# Design review: a minibinder for a gammaproteobacterial transcription elongation factor

The target is a transcription elongation factor from Gammaproteobacteria.

Target sequence: MVDRLPNDQSRVYFGAWVTVEDEAGEEQCYRLVGADEFDLSKGYLSINSPLARALIGKYLDDEVSVNTPEGWKVYGITGIRYEELNADK

Starting binder: SKYEKLKKFFKELYKNLEKSVAGMGKQARKIVLLFLRLFIRRALQYPKEKEAAMKSFLREVEKDAKRFSKEDKKKALEAAKEREKEFKAFVRAQ

Here is the predicted structure of the unmutated complex.
Amino acid sequence: MVDRLPNDQSRVYFGAWVTVEDEAGEEQCYRLVGADEFDLSKGYLSINSPLARALIGKYLDDEVSVNTPEGWKVYGITGIRYEELNADK
Amino acid sequence: SKYEKLKKFFKELYKNLEKSVAGMGKQARKIVLLFLRLFIRRALQYPKEKEAAMKSFLREVEKDAKRFSKEDKKKALEAAKEREKEFKAFVRAQ
Repeated sequence: MVDRLPNDQSRVYFGAWVTVEDEAGEEQCYRLVGADEFDLSKGYLSINSPLARALIGKYLDDEVSVNTPEGWKVYGITGIRYEELNADK
Repeated sequence: SKYEKLKKFFKELYKNLEKSVAGMGKQARKIVLLFLRLFIRRALQYPKEKEAAMKSFLREVEKDAKRFSKEDKKKALEAAKEREKEFKAFVRAQ
């Protein structure tokens, strides 16, 4: 897997920190990571999860629909941010 | 300022939508309100794109209303179109 910053940071890609707003108006922030790096206590959401799959390729202020065990849910994308790759190393 | 006038208008627009969708199913109501919040956020951040943002709002409501009951779909589409009329009147008055 090659880590690098995307050329188009206005879209959701692997490694993005994505802020979403749910139907109740509550925000949650996730980083899209590989399945082997999944850790919700750090906010790391697996790229293979239904939410992450729906988010990939979307732009700021887009909506996504996701089927969950509790039913389908709709989220709005309110933030997209990328960190520099070598900052922690 | 023009920005403050836009903010004030959007507060009224949101209040009007809340009233229009109050009788809908809970999830359908929350979804339509979410879409207006996304529109308002985009329009305040990029005021020159506000008309494109309104078109996106209408498209998103039409798309997700297919999942609503027949009654709620009709209400959602009507409520969204009323917001568009109010928005166009506001823009024209500028």

All structures and binding effects described here come from computation, not measurement.

## Round 1: p.Leu38Phe

Leu38, in helix 2 of the binder, rests against target Gly76. Under p.Leu38Phe, the interface is predicted to become weaker. The variant has no reliable bound model, but glycine leaves the target's backbone exposed, and an aromatic ring may be too bulky for such a close approach. Leucine stays.

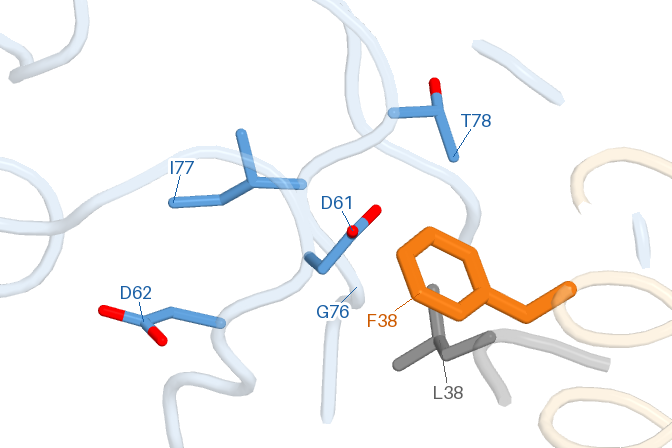
The p.Leu38Phe site, with the old side chain in gray, the new one in orange and target residues, including Asp61, Gly76 and Thr78, in blue. These views use one predicted model apiece and draw its polar contacts as dashes; only those that persist from model to model count as bonds in the text.

## Round 2: p.Lys30Glu

This substitution reverses the charge of binder Lys30, which lies against target Glu23 from helix 2. It likely disfavors complex formation to a large degree. The new contacts are uncertain, though repulsion between the added carboxylate and Glu23 is a plausible cause. The starting binder remains the best design so far.

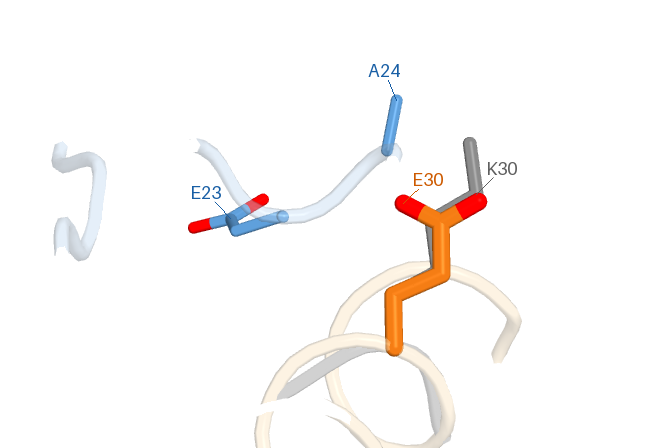
The p.Lys30Glu variant laid onto the earlier design's pose, beside target Glu23 and Ala24.

## Round 3: p.Arg37Phe

Binder Arg37, in helix 2, forms a salt bridge with target Glu21. The p.Arg37Phe mutant is expected to bind far less avidly than the best design so far, and is set aside. It cannot be placed on the target with confidence. Phenylalanine has no charge to offer Glu21, so the missing ion pair probably contributes.

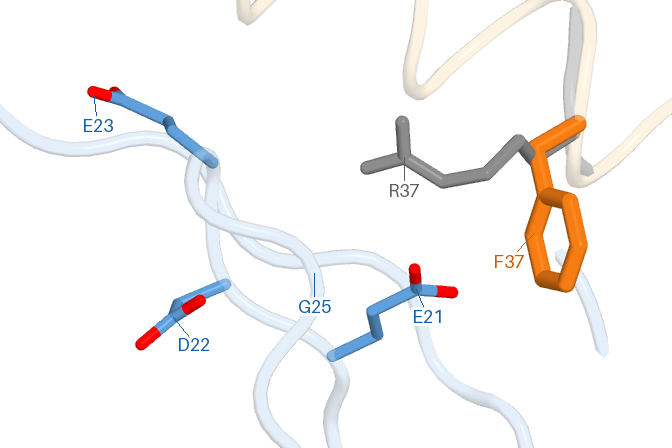
The p.Arg37Phe variant superimposed on the earlier pose, with target Glu21, Asp22 and Glu23.

## Round 4: p.Leu34Gln

Leu34, on binder helix 2, sits against target Glu21, Val74 and Tyr75. With glutamine here, the predicted interface becomes much weaker, and leucine is retained. No dependable pose emerges. A polar amide may give up water at this partly nonpolar spot without finding hydrogen bonds in return.

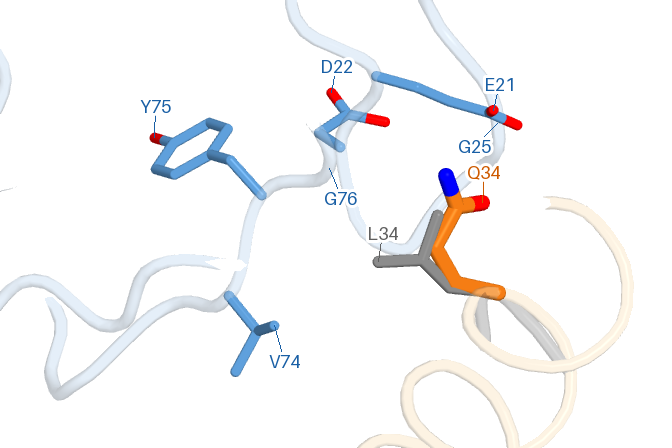
The p.Leu34Gln variant overlaid on the earlier pose, near target Glu21, Val74 and Tyr75.

## Round 5: p.Ile31Ser

Binder Ile31, also in helix 2, touches target Glu23, Trp72 and Val74. Replacing it with serine likely works strongly against complex formation, so the substitution is dropped. The bound arrangement is unresolved, but a small hydroxyl side chain presumably cannot cover the tryptophan and valine as isoleucine does.

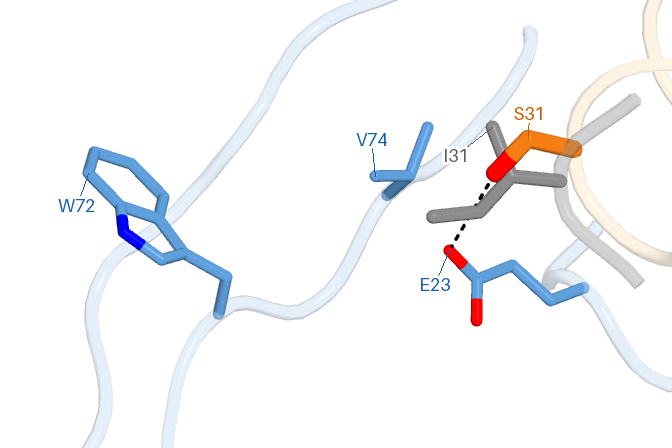
The p.Ile31Ser site with target Glu23, Trp72 and Val74.

## Round 6: p.Gln27Glu

Gln27 in binder helix 2 lies against target Glu23 and Trp72, hydrogen bonding to the former and to the backbone of the latter. The p.Gln27Glu mutant is predicted to bind less avidly than the best design so far, and glutamine stays. There is no trustworthy model of its contacts. Glutamate keeps the shape but loses the hydrogen bond donor and brings a negative charge toward Glu23, either of which could explain the decline.

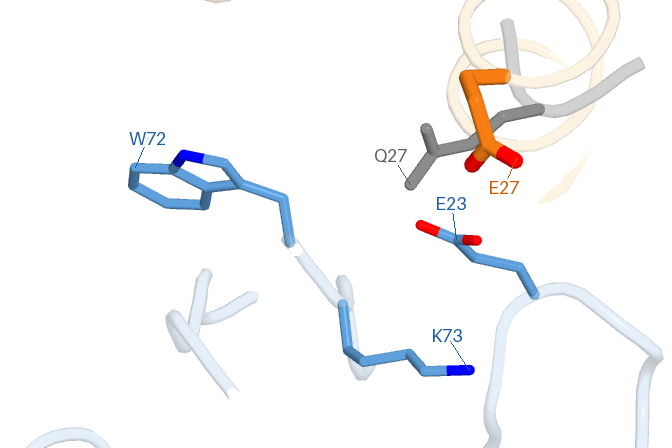
The p.Gln27Glu site with target Glu23, Trp72 and Lys73.

## Round 7: p.Phe68Met

Phe68 lies in a binder loop and only grazes target Trp72. Under p.Phe68Met, the computed interface becomes weaker, so phenylalanine is kept. The variant's placement is uncertain, and so light a contact does not explain the loss. The ring may help support the binder's own fold.

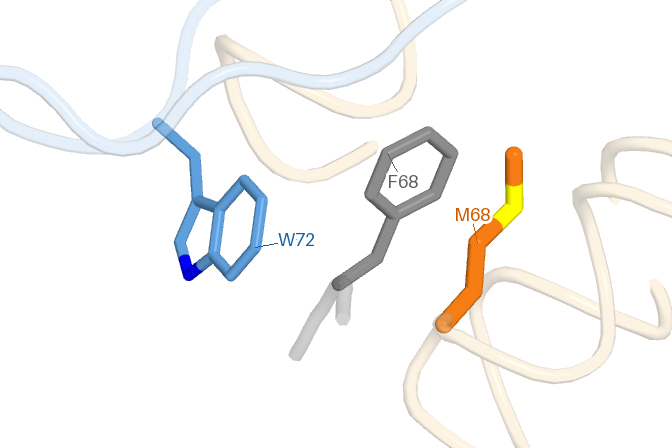
The p.Phe68Met site beside target Trp72.

## Round 8: p.Gln27Phe

Here an aromatic ring replaces the binder amide that hydrogen bonds to target Glu23 and the Trp72 backbone. The substitution likely disfavors complex formation heavily and is not kept. No convincing bound structure results. Like glutamate, phenylalanine has no side-chain donor, which suggests that hydrogen bonding matters here; its bulk may add a further penalty.

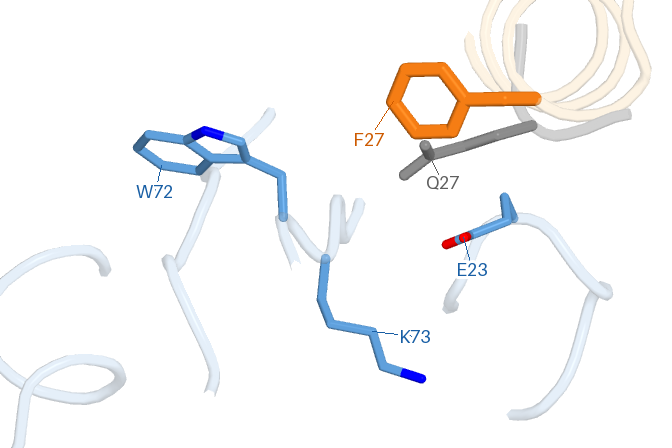
The p.Gln27Phe site with target Glu23, Trp72 and Lys73.

## Round 9: p.Gln45Arg

Gln45, far along binder helix 2, makes only glancing contact with target Leu60. The p.Gln45Arg mutant is expected to bind more avidly than the starting binder and becomes the best design so far.

Arg45 lies against Leu60 and forms a salt bridge with target Asp61. That aspartate also gains contact with binder Leu38, and its backbone gains a hydrogen bond from binder Arg42. Arginine probably suits this spot because its long stem can meet the leucine while its charged tip reaches the acid.

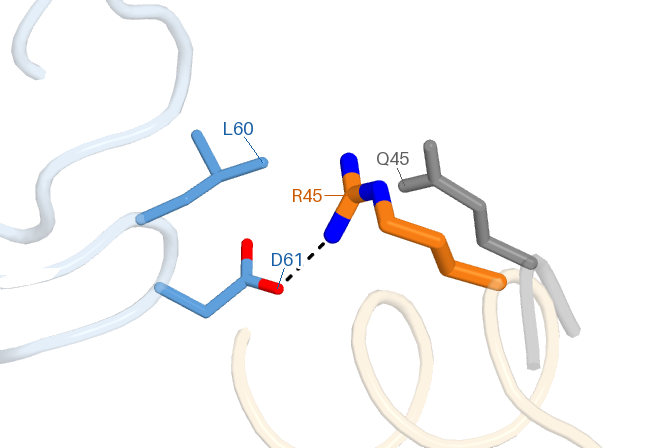
The p.Gln45Arg site with target Leu60 and Asp61.

## Round 10: p.Leu38Glu

In the design carrying Arg45, binder Leu38 touches target Asp61, Glu63 and Gly76. Under p.Leu38Glu, the interface is predicted to weaken sharply, and leucine stays. Although no reliable pose is available, the likely difficulty is a carboxylate forced into a close contact flanked by target acids.

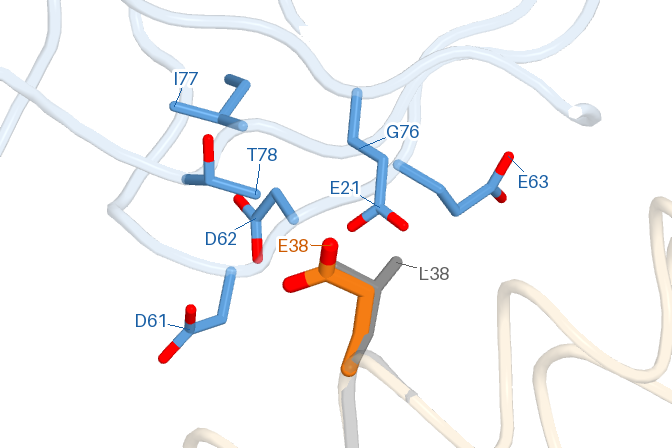
The p.Leu38Glu variant laid onto the earlier pose, near target Asp61, Glu63 and Gly76.

## Round 11: p.Asp64Lys

Asp64, in binder helix 3, sits near the like charge of target Glu63. Switching it to lysine likely leaves complex formation about the same, and the substitution is not carried forward.

Lys64 rests against target Trp72. Meanwhile, binder Lys63 loses its salt bridge with Glu63, and binder Arg42 loses its hydrogen bond to the target Asp61 backbone. These losses may cancel whatever is gained by removing the repulsion.

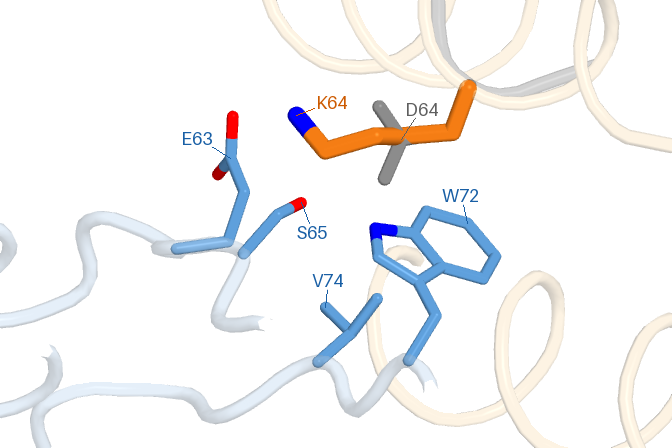
The p.Asp64Lys site with target Glu63, Ser65, Trp72 and Val74.

## Round 12: p.Arg41Glu

Arg41 on binder helix 2 forms a salt bridge with target Asp61, touches target Thr78 and hydrogen bonds to that threonine's backbone. The p.Arg41Glu mutant is predicted to bind far less avidly than the best design so far, so arginine is retained. Its binding geometry is unclear. Glutamate would be expected to forfeit both polar interactions and repel Asp61 as well.

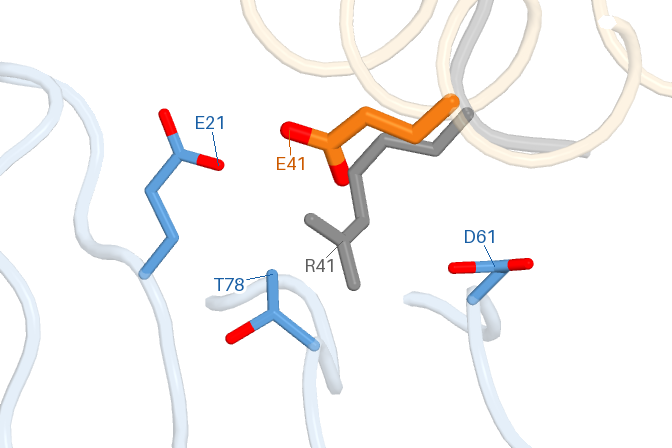
The p.Arg41Glu variant superimposed on the earlier pose, with target Glu21, Asp61 and Thr78.

## Round 13: p.Leu38Arg

This substitution puts a positive charge where binder Leu38 meets target Asp61, Glu63 and Gly76. The modelled interface becomes much weaker, and the variant is discarded. It has no well-defined pose despite the complementary charge. Since phenylalanine and glutamate also lose ground, the position appears to need a compact nonpolar side chain.

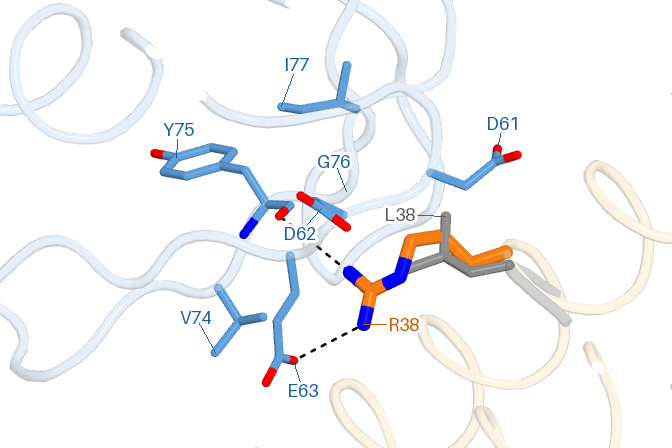
The p.Leu38Arg site with target Asp61, Glu63, Val74 and Gly76.

## Round 14: p.Lys30Gly

Glycine removes the side chain that binder Lys30 lays against target Glu23. The substitution likely favors complex formation strongly, and it joins Arg45 in the best design so far.

Gly30 hardly touches Glu23, so the contacts do not explain the gain, particularly as glycine tends to destabilize helices. One possibility is that removing the side chain relieves crowding and lets helix 2 seat better. That would fit p.Lys30Glu, which keeps much of the bulk and adds repulsion.

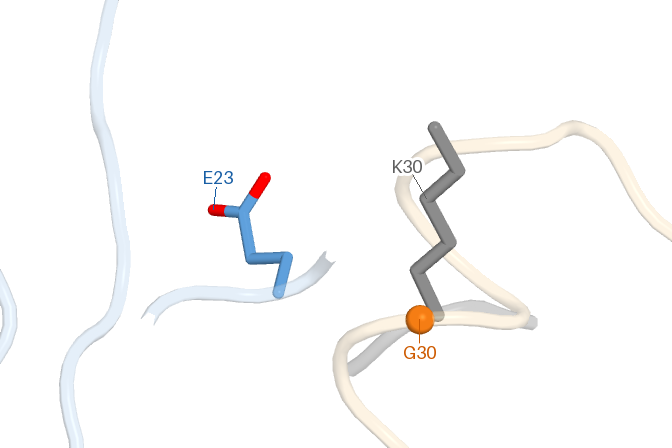
The p.Lys30Gly site beside target Glu23.

## Round 15: p.Leu34Ile

Binder Leu34 still contacts target Glu21, Val74 and Tyr75. The p.Leu34Ile mutant is expected to bind far less avidly than the best design so far, and leucine stays.

Ile34 keeps Val74 but trades Glu21 and Tyr75 for target Asp22 and Glu23. The two side chains are nonpolar isomers, so shape is the likely cause: branching nearer the backbone seems to cost the reach toward Tyr75.

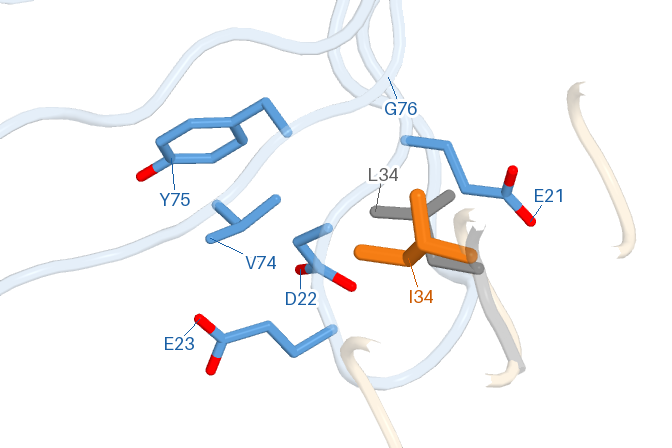
The p.Leu34Ile site with target Glu21, Asp22, Glu23, Val74 and Tyr75.

## Round 16: p.Phe35Leu

Phe35, in binder helix 2, leans on target Glu63 and Val74. Under p.Phe35Leu, the interface is predicted to become stronger. The substitution is carried forward with Gly30 and Arg45.

Leu35 touches Glu63 but no longer reaches Val74, so added contact is not the explanation. A smaller side chain may simply fit more easily between the helix and the target's strands.

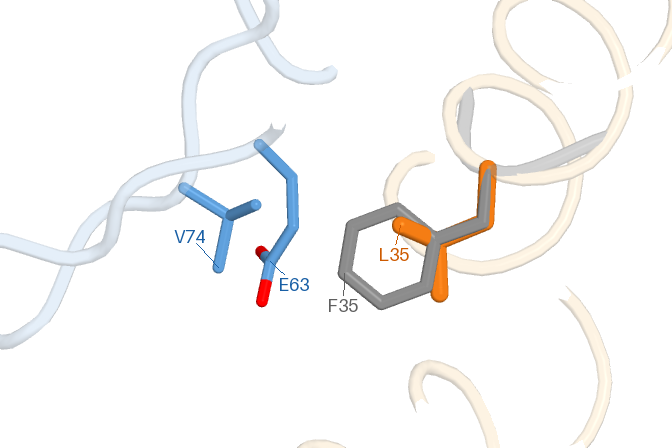
The p.Phe35Leu site with target Glu63 and Val74.

## Round 17: p.Leu34Met

An unbranched side chain replaces binder Leu34 at its contact with target Glu21, Val74 and Tyr75. This likely disfavors complex formation and is not adopted. Met34 holds on to Val74 and Tyr75 but loses Glu21. Keeping Tyr75 may be why the penalty is milder than for isoleucine, while methionine's flexibility may make it costlier to fix in place than leucine.

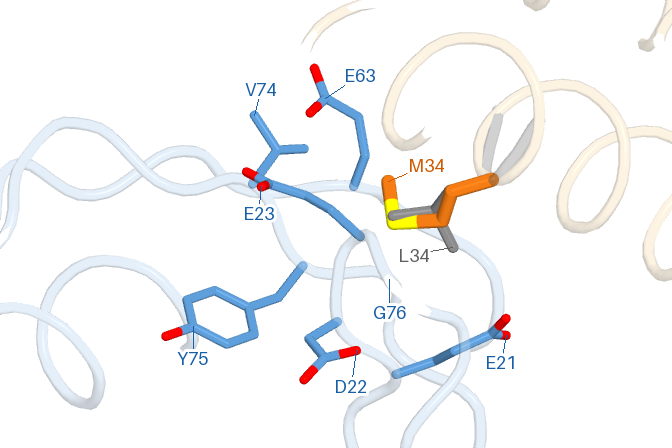
The p.Leu34Met site with target Glu21, Val74 and Tyr75.

## Round 18: p.Leu34Asn

Asparagine resembles binder Leu34 in outline but presents an amide to target Glu21, Val74 and Tyr75. The mutant is predicted to bind far less avidly than the best design so far, which keeps its leucine. The new contacts cannot be assigned reliably. Taken with the other substitutions here, the result suggests that both nonpolar character and leucine's shape matter.

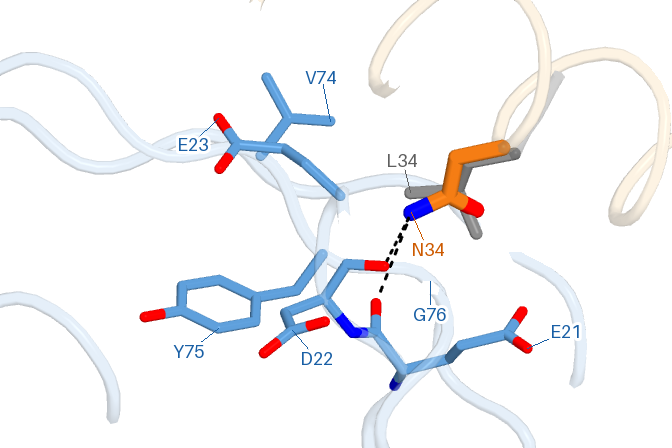
The p.Leu34Asn site with target Glu21, Val74 and Tyr75.

## Round 19: p.Arg37Trp

Tryptophan replaces binder Arg37, the salt bridge partner of target Glu21. The computed interface becomes much weaker, and arginine stays. The variant finds no convincing position on the target. As with phenylalanine, a large ring apparently cannot stand in for a flexible, positively charged side chain.

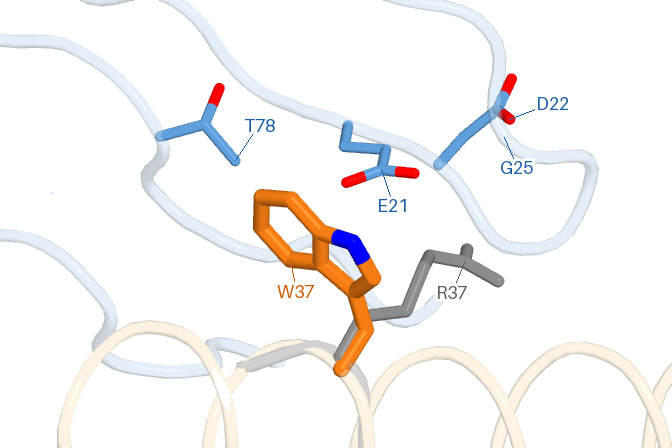
The p.Arg37Trp variant overlaid on the earlier pose, with target Glu21, Asp22, Gly25 and Thr78.

## The design with p.Lys30Gly, p.Phe35Leu and p.Gln45Arg

The best design overall carries these three substitutions, all in helix 2. It is predicted to bind far better than the starting binder, and its interface is modelled with confidence.

Final binder: SKYEKLKKFFKELYKNLEKSVAGMGKQARGIVLLLLRLFIRRALRYPKEKEAAMKSFLREVEKDAKRFSKEDKKKALEAAKEREKEFKAFVRAQ

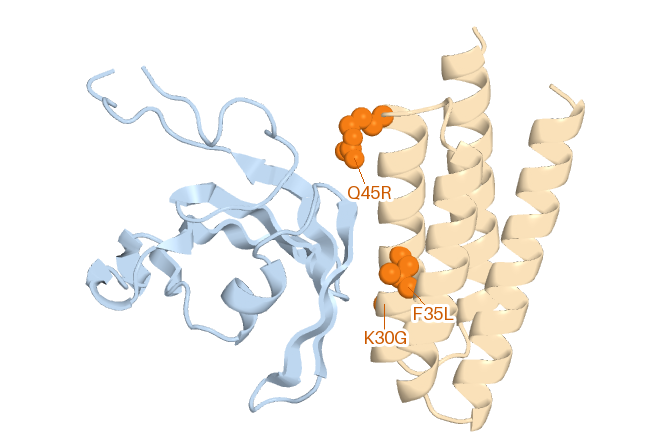
The whole final complex, with the target in pale blue, the binder in pale orange and the p.Lys30Gly, p.Phe35Leu and p.Gln45Arg sites as orange spheres.

## What this target wants from a binder

The predictions favor a helix laid across the target's strands, with nonpolar side chains over Val74, Tyr75 and Gly76 and hydrogen bond donors or positive charges facing the surrounding acids. The binder's nonpolar center is Ile31, Leu34, Leu35 and Leu38. Leucine outperforms every alternative tried at positions 34 and 38, and is preferred to phenylalanine at 35.

Around that center, the models favor binder Gln27 for target Glu23 and the Trp72 backbone, Arg37 for target Glu21, Arg41 for target Asp61 and Thr78, and Arg45 for target Leu60 and Asp61. At binder position 30, glycine does much better than either charged residue. Binder Arg42 and Lys63 add polar contacts, though neither is tested directly. Outside helix 2, reversing the charge of binder Asp64 brings no predicted benefit, and Phe68 is preferred to methionine.

The predictions argue against acids at binder positions 27, 30, 38 and 41, aromatic rings at 27, 37 and 38, and polar replacements at 31 and 34. Although the site is acidic, positive charge needs careful placement: arginine is favored at position 45, on the rim, but strongly disfavored at 38, in the nonpolar center.